User: An arginine projects from a helix of the putative ribosomal protein YlxQ from Clostridia, beside a nonpolar patch where a nanobody is modelled to sit. How do mutations in that binder compare?

Target: MNDVYNLLGLAYRAGKVAWGYQAVMAALKRRKVFLLLMAGDSSPRLKRKLLTTCREYAIEGIVYGDKVTMGAALGKPPCAVVGVTDANLARLIRQHVREVGA

Starting nanobody: AVQLQASGGGFVQPGGSLRLSCAASGFTSNIALMGWFRQAPGKEREFVSAILWRSGSAYYADSVKGRFTISRDNSKNTVYLQMNSLRAEDTATYYCAAYDPSRSEDHPSKLYWGQGTQVTVSS

Computed backbone of the complex, before any changes:
């Protein structure tokens, strides 16, 4: 069982995930995003843009997994980016990414 | 279908304790975790605690760490939340949740919700 994607799926079903670029950007502007996850197979240009945006908003952006797997965790088509909008779920997901990805 | 029945809420003074229970019927081996969210009036529902069903590993929101303890009884398909050192800001409706991460083209992952139980902390 992959705890990162299980926690992300839980967060999505609890209404705590903005998925896709437009939804993520809208949630960022409202200061509702606490963690941004980017699929590893997203274009380098998109990843650089999103990481710059994360620094501007003082939130953590993490490259993790791939578009197909990230979309599947939410029951959605392949997805390049999601934003977690609950601070505690964001922290727990971040913790598990570091524990698994290290 | 998984159905969740939460109980144990009530009125308590600051510093007091309550124990919430959530029993699942229709529980399947696909349930990966159970947990608790809470919602105060005018606020969004927020994560409180969760326990991984097979391992028993527990997760907590920062605001409740050290005061709340989640546990489970696998034989009864029941999760518990022991709430100690309660504060006024813990006042909320507490919702039990069960998460089934299994998915396929025809069957998305599911989060099941209980009805909620009121916790009121006031002097």
């Amino acid at each position: 069982m992959n705890d990162v994607y299980n926690l992300l799926g839980l967060a999505y079903r609890a209404g705590k995930v903005a998925w896709g670029y437009q939804a993520v950007m809208a949630a960022l502007k409202r200061r509702k995003v606490f963690l941004l996850l980017m699929a590893g197979d997203s274009s380098p240009r998109l990843k650089r843009k999103l990481l710059t945006t994360c620094r501007e908003y003082a939130i953590e952006g993490i490259v993790y997994g791939d578009k197909v797997t990230m979309g599947a965790a939410l029951g959605k088509p392949p997805c390049a980016v999601v934003g977690v909008t609950d601070a505690n779920l964001a922290r727990l997901i971040r913790q598990h990414v570091r524990e698994v990805g290290a | 279908a998984v159905q969740l029945q939460a109980s144990g809420g009530g009125f308590v003074q600051p510093g007091g304790s309550l124990r919430l229970s959530c029993a699942a019927s229709g529980f399947t081996s696909n349930i990966a975790l159970m947990g608790w969210f809470r919602q105060a009036p005018g606020k969004e529902r927020e994560f409180v605690s969760a326990i991984l069903w097979r391992s028993g590993s527990a997760y907590y929101a920062d605001s409740v760490k050290g005061r709340f303890t989640i546990s489970r009884d696998n034989s009864k398909n029941t999760v518990y939340l022991q709430m100690n050192s309660l504060r006024a800001e813990d006042t909320a409706t507490y919702y039990c949740a069960a998460y089934d991460p299994s998915r396929s083209e025809d069957h998305p992952s599911k989060l099941y919700w209980g009805q909620g139980t009121q916790v009121t902390v006031s002097s």

Model: Structures and outcomes alike are computed here, so a prediction, not an assay, settles each comparison. That arginine is the target's Arg13, and the patch includes its Leu10 and Ala14. Each design is compared with the parent, meaning the best design so far. Numbering is sequential along each chain, not an antibody scheme.

User: What does Y99F do?

Model: The binder's Tyr99, in CDR3, lies against target Asn6, Gly9 and Leu10. Predicted affinity is about unchanged, so tyrosine stays. Phenylalanine meets the same residues, suggesting that the ring matters more than the hydroxyl.

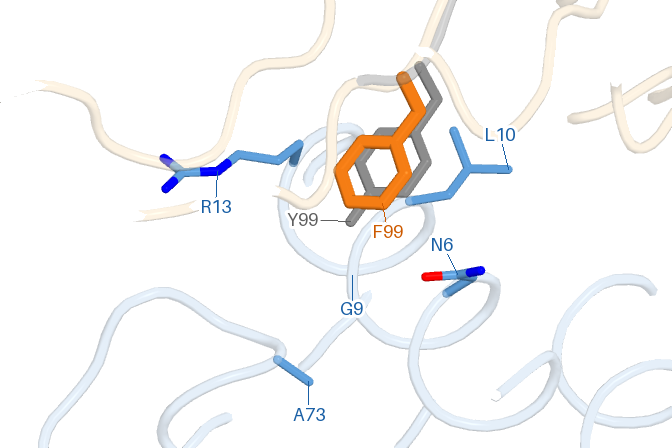
Y99F beside target Asn6, Gly9 and Leu10, with the old side chain gray, the new one orange and target residues blue. In every panel, a dashed line is a polar contact in that particular model; only those that persist from model to model count as bonds in the text.

User: And L111F, also in CDR3?

Model: Leu111 rests on target Leu10, Arg13 and Ala14. The calculation disfavors this mutation. Phenylalanine loses Ala14, and other contacts rearrange, with binder Tyr99 leaving target Leu10. A flat ring may fit this spot less well than a branched chain.

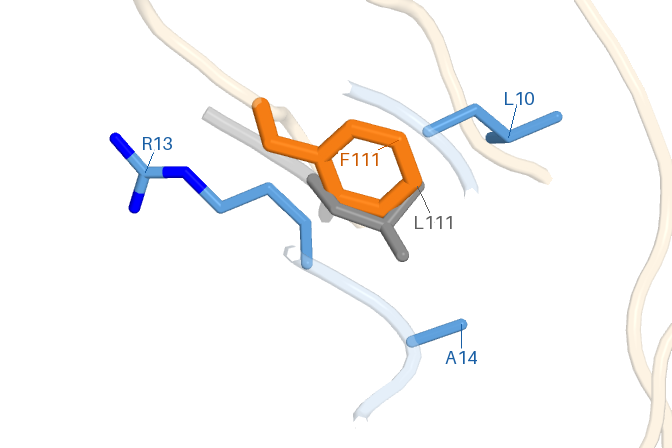
L111F with target Leu10, Arg13 and Ala14.

User: What about L111W?

Model: This replaces the same leucine on the same patch, and the predicted effect is neutral, so leucine stays. Tryptophan also loses target Ala14, but the pose shifts. The binder gains contacts with target Asp3, Asn6 and Leu10 while giving up polar links to Lys16 and Lys32. These changes may cancel out.

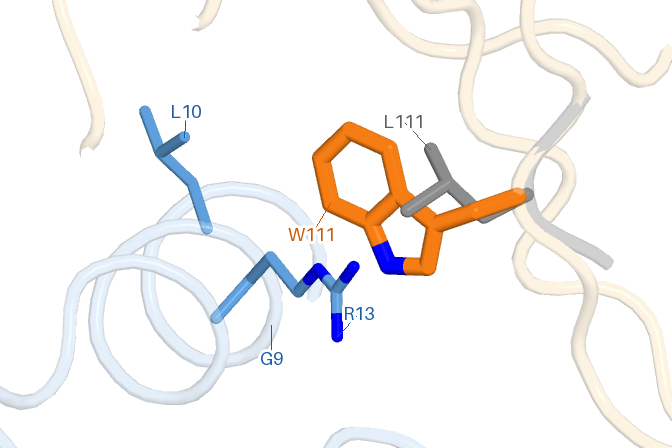
L111W near target Gly9, Leu10 and Arg13, with the parent laid onto the new pose.

User: How does R103K compare?

Model: Arg103, in CDR3, touches target Ala72 and hydrogen-bonds to its backbone. The calculation has no clear preference, and the parent stands. Lysine keeps both interactions and reaches target Gly75, so either long, positive side chain seems to serve.

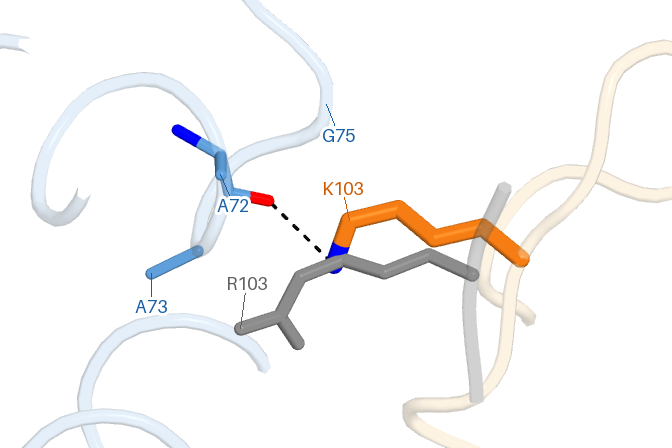
R103K with target Ala72, Ala73 and Gly75.

User: What happens with L52F?

Model: Leu52, in CDR2, only grazes target Asp3. The mutation is predicted to boost binding, and this design becomes the parent. Phenylalanine settles against target Asp3 and Leu7, probably because its larger ring spans a gap that leucine leaves open. Meanwhile, binder Leu33 gains target Asn6, and binder Leu111 loses target Leu10.

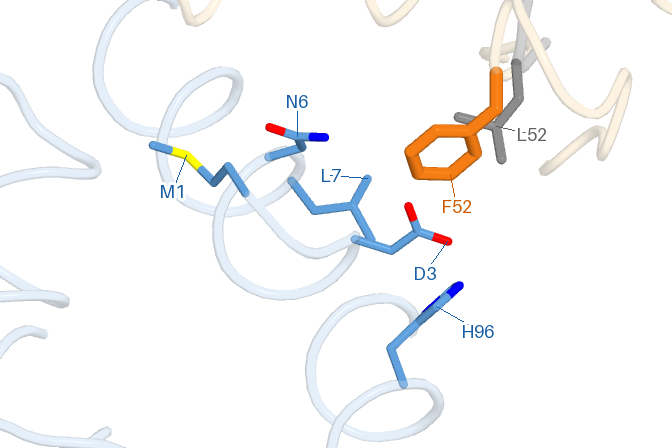
L52F with target Asp3, Asn6, Leu7 and His96.

User: And S109E?

Model: Ser109, in CDR3, hydrogen-bonds to target Arg13 through both backbone and side chain. Predicted affinity falls sharply. Glutamate keeps only the backbone bond and forms no salt bridge despite the opposite charge, while binder Leu111 slips off target Ala14. The longer, charged side chain may be hard to accommodate.

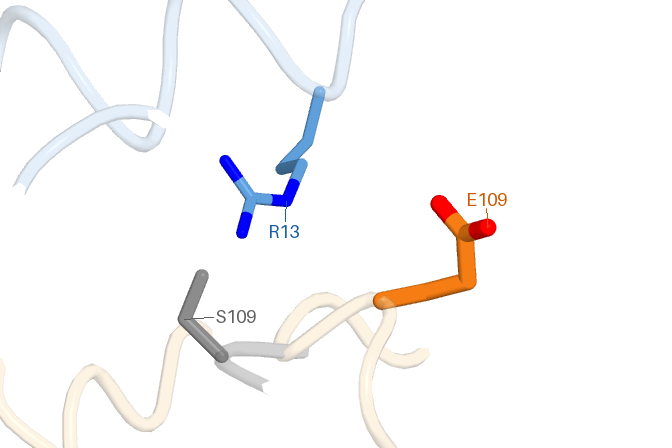
S109E beside target Arg13, with the parent overlaid on the new pose.

User: What about S109G?

Model: The same serine, bonded to target Arg13, now loses its side chain. Predicted binding holds about level, and serine stays. Glycine preserves the backbone bond while some contacts elsewhere come and go, which suggests that the hydroxyl is dispensable.

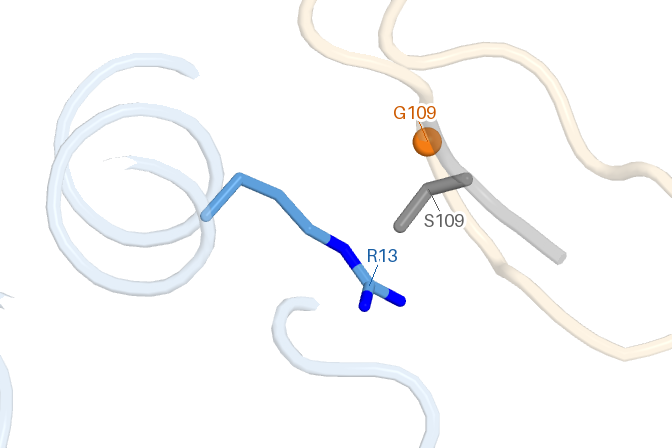
S109G beside target Arg13.

User: How does Y99H fare?

Model: Tyr99 covers target Asn6, Gly9 and Leu10 in this parent too. The predicted effect is negative. Histidine keeps Gly9 and Leu10 but loses Asn6. Its smaller, more polar ring probably covers this helix face less well than tyrosine or phenylalanine does.

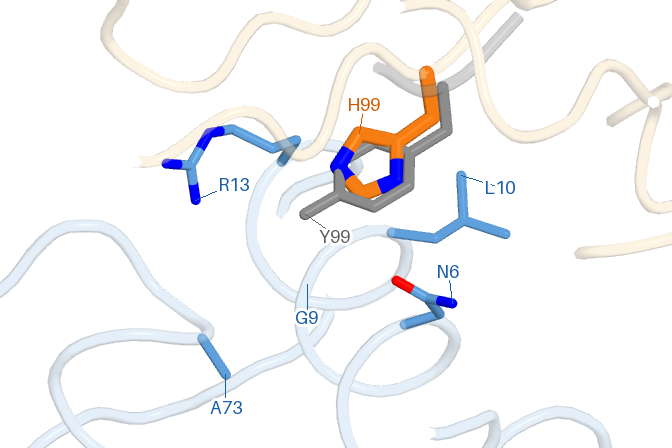
Y99H with target Asn6, Gly9 and Leu10.

User: What does S109W do?

Model: It replaces the serine that hydrogen-bonds to target Arg13, and it is predicted to diminish binding. Tryptophan leans on target Arg13, Leu74 and Gly75, but both hydrogen bonds disappear, and binder Phe37 loses target Leu10. The bulk likely nudges the loop out of its bonding position.

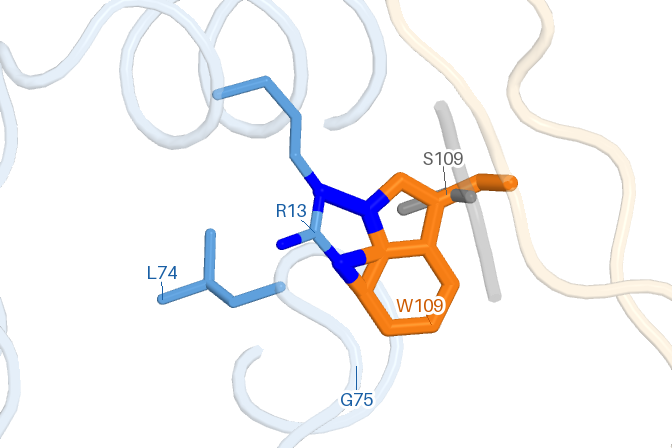
S109W with target Arg13, Leu74 and Gly75.

User: And L111F, now that the parent carries Phe52?

Model: Here Leu111 touches target Arg13 and Ala14. The design is strongly disfavored by the calculation. Phenylalanine reaches target Leu10 but again gives up Ala14, and binder Tyr99 again loses Leu10. The same pattern in both parents points to a poorly fitting ring.

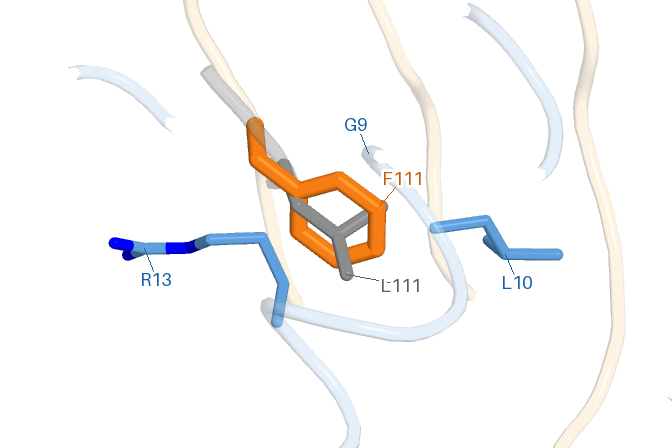
L111F near target Gly9, Leu10 and Arg13, with the parent superimposed on the new pose.

User: What about S109P?

Model: The parent still has Ser109 and its hydrogen bonds to target Arg13. Predicted affinity rises, and proline is carried forward alongside Phe52. It keeps the backbone bond and touches target Gly75, while binder Pro101 gains target Asn6. Proline restricts backbone rotation, so it may hold CDR3 in a shape suited to this surface.

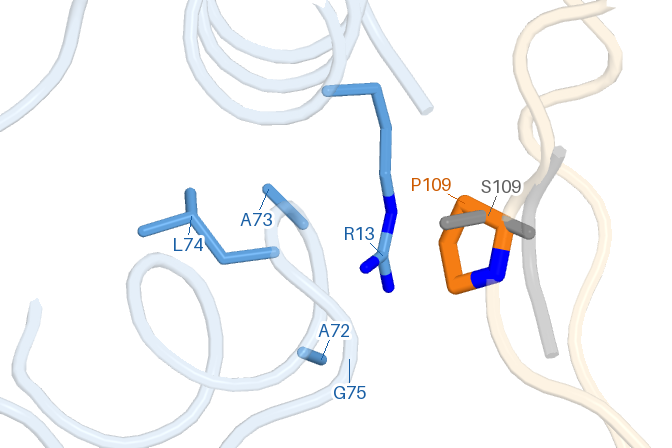
S109P with target Arg13, Leu74 and Gly75.

User: How does P109L compare?

Model: Pro109 has that backbone bond to target Arg13 and the contact with Gly75. Leucine is predicted to diminish binding. It makes no lasting contact with the target, so proline's contribution probably comes from geometry more than from nonpolar character.

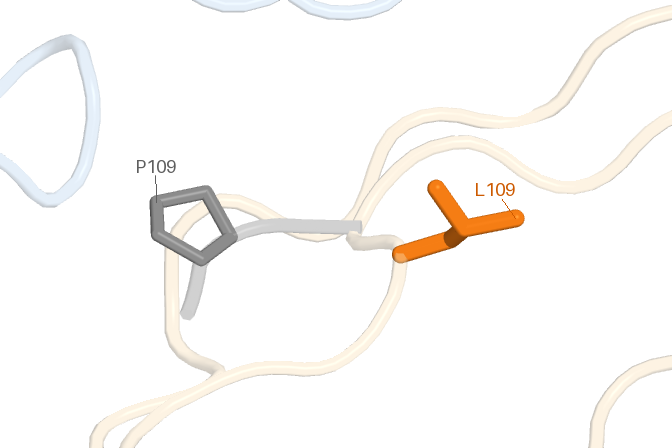
P109L with the parent laid onto the new pose and no target residue near enough to draw.

User: What happens with L33I?

Model: Leu33, in CDR1, sits against target Asn6 and Leu10. The calculation favors isoleucine, making this design the parent. The same target residues are touched, so the contacts do not explain the result. Branching nearer the backbone might steady the side chain.

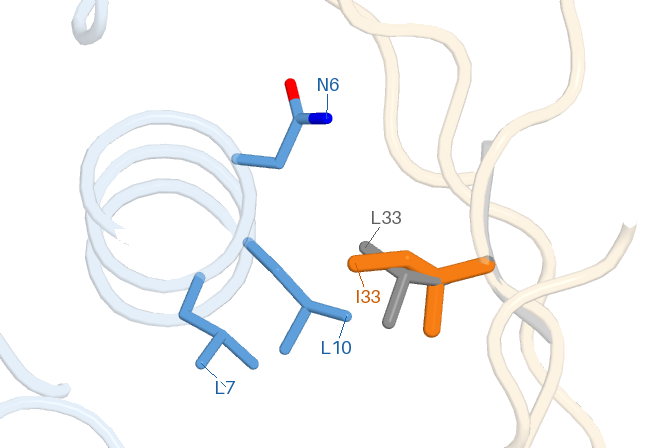
L33I with target Asn6, Leu7 and Leu10.

User: And L111Q?

Model: Leu111 still lies on target Arg13 and Ala14. The predicted effect is strongly negative. Glutamine retains only Arg13, although binder Tyr99 gains contact with that arginine and a hydrogen bond to the backbone of target Ala73. A polar amide is probably a poor partner for the methyl group of Ala14.

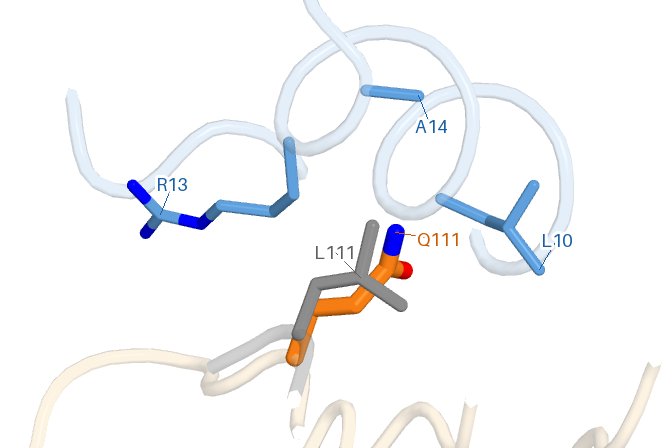
L111Q with target Leu10, Arg13 and Ala14.

User: What does R103A do?

Model: In this parent, Arg103 simply rests against target Ala72. Predicted affinity hardly moves, and arginine is kept. Alanine has no persistent target contact, so the interaction with Ala72 appears to contribute little.

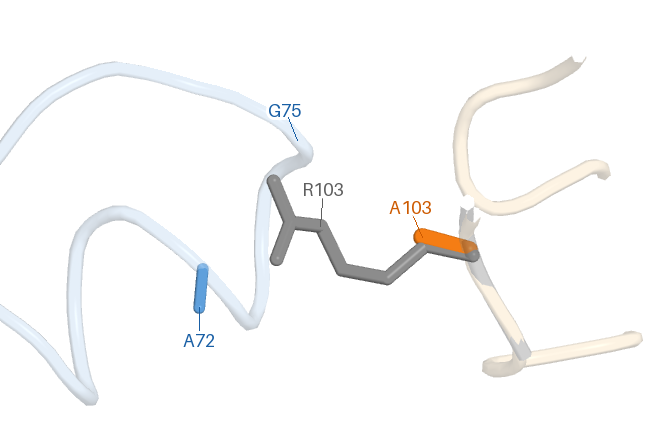
R103A with target Ala72 and Gly75.

User: How does P109E fare?

Model: Pro109 now meets the target through its backbone bond to Arg13. The mutation is disfavored by the calculation. Glutamate merely brushes that arginine, the bond is lost, and binder Lys110 comes close to its like charge. An altered loop shape and some repulsion may both contribute.

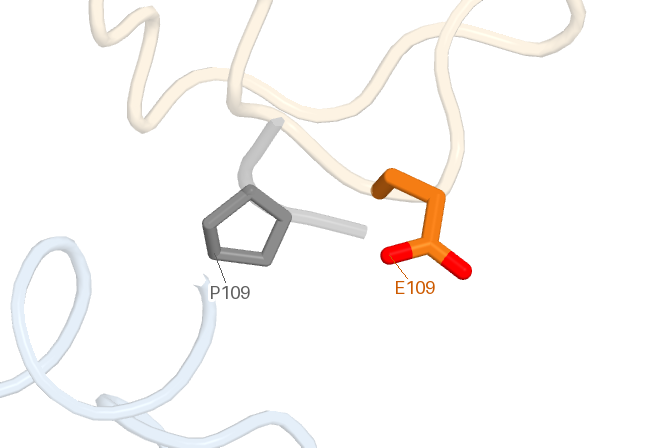
P109E with the parent overlaid on the new pose and no target residue within drawing range.

User: Which design is best overall?

Model: The one carrying L33I+L52F+S109P. The calculation strongly favors it over the start, and its interface is predicted with confidence.

Final nanobody: AVQLQASGGGFVQPGGSLRLSCAASGFTSNIAIMGWFRQAPGKEREFVSAIFWRSGSAYYADSVKGRFTISRDNSKNTVYLQMNSLRAEDTATYYCAAYDPSRSEDHPPKLYWGQGTQVTVSS

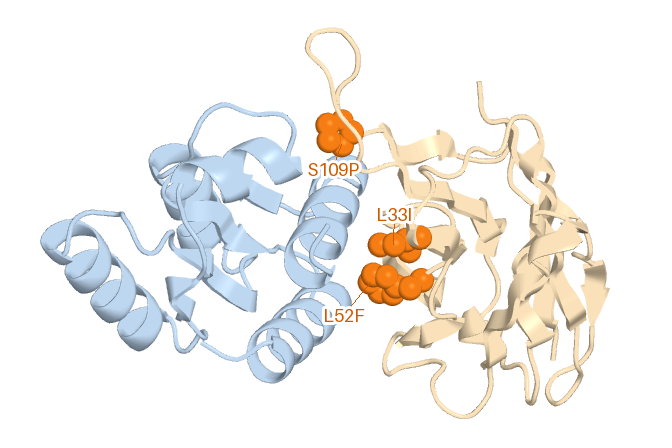
The final complex, with the target pale blue, the binder pale orange and the side chains of L33I+L52F+S109P as orange spheres.

User: So what does this target want from a binder?

Model: The predictions favor well-fitted nonpolar cover along the target helix from Asp3 to Ala14. On the binder, that means phenylalanine at 52, isoleucine at 33, tyrosine or phenylalanine at 99, and leucine at 111. At target Arg13, they favor a backbone hydrogen bond from binder position 109, with proline preferred and serine or glycine tolerated. Binder position 103 is permissive, accepting lysine or alanine.

The rest of the modelled interface is untested by mutation. Binder Phe37 and Trp113 meet target Ala14, while binder Phe47 and Tyr59 together cover target Leu89, Leu92 and His96. Salt bridges join binder Glu44 to target Lys16 and binder Asp62 to target Arg91.

The predictions argue against histidine at binder position 99, phenylalanine or glutamine at 111, and glutamate, leucine or tryptophan at 109. Tryptophan at 111 only breaks even, with a shifted pose. Near the target's arginine, loop shape appears to count for more than an opposite charge.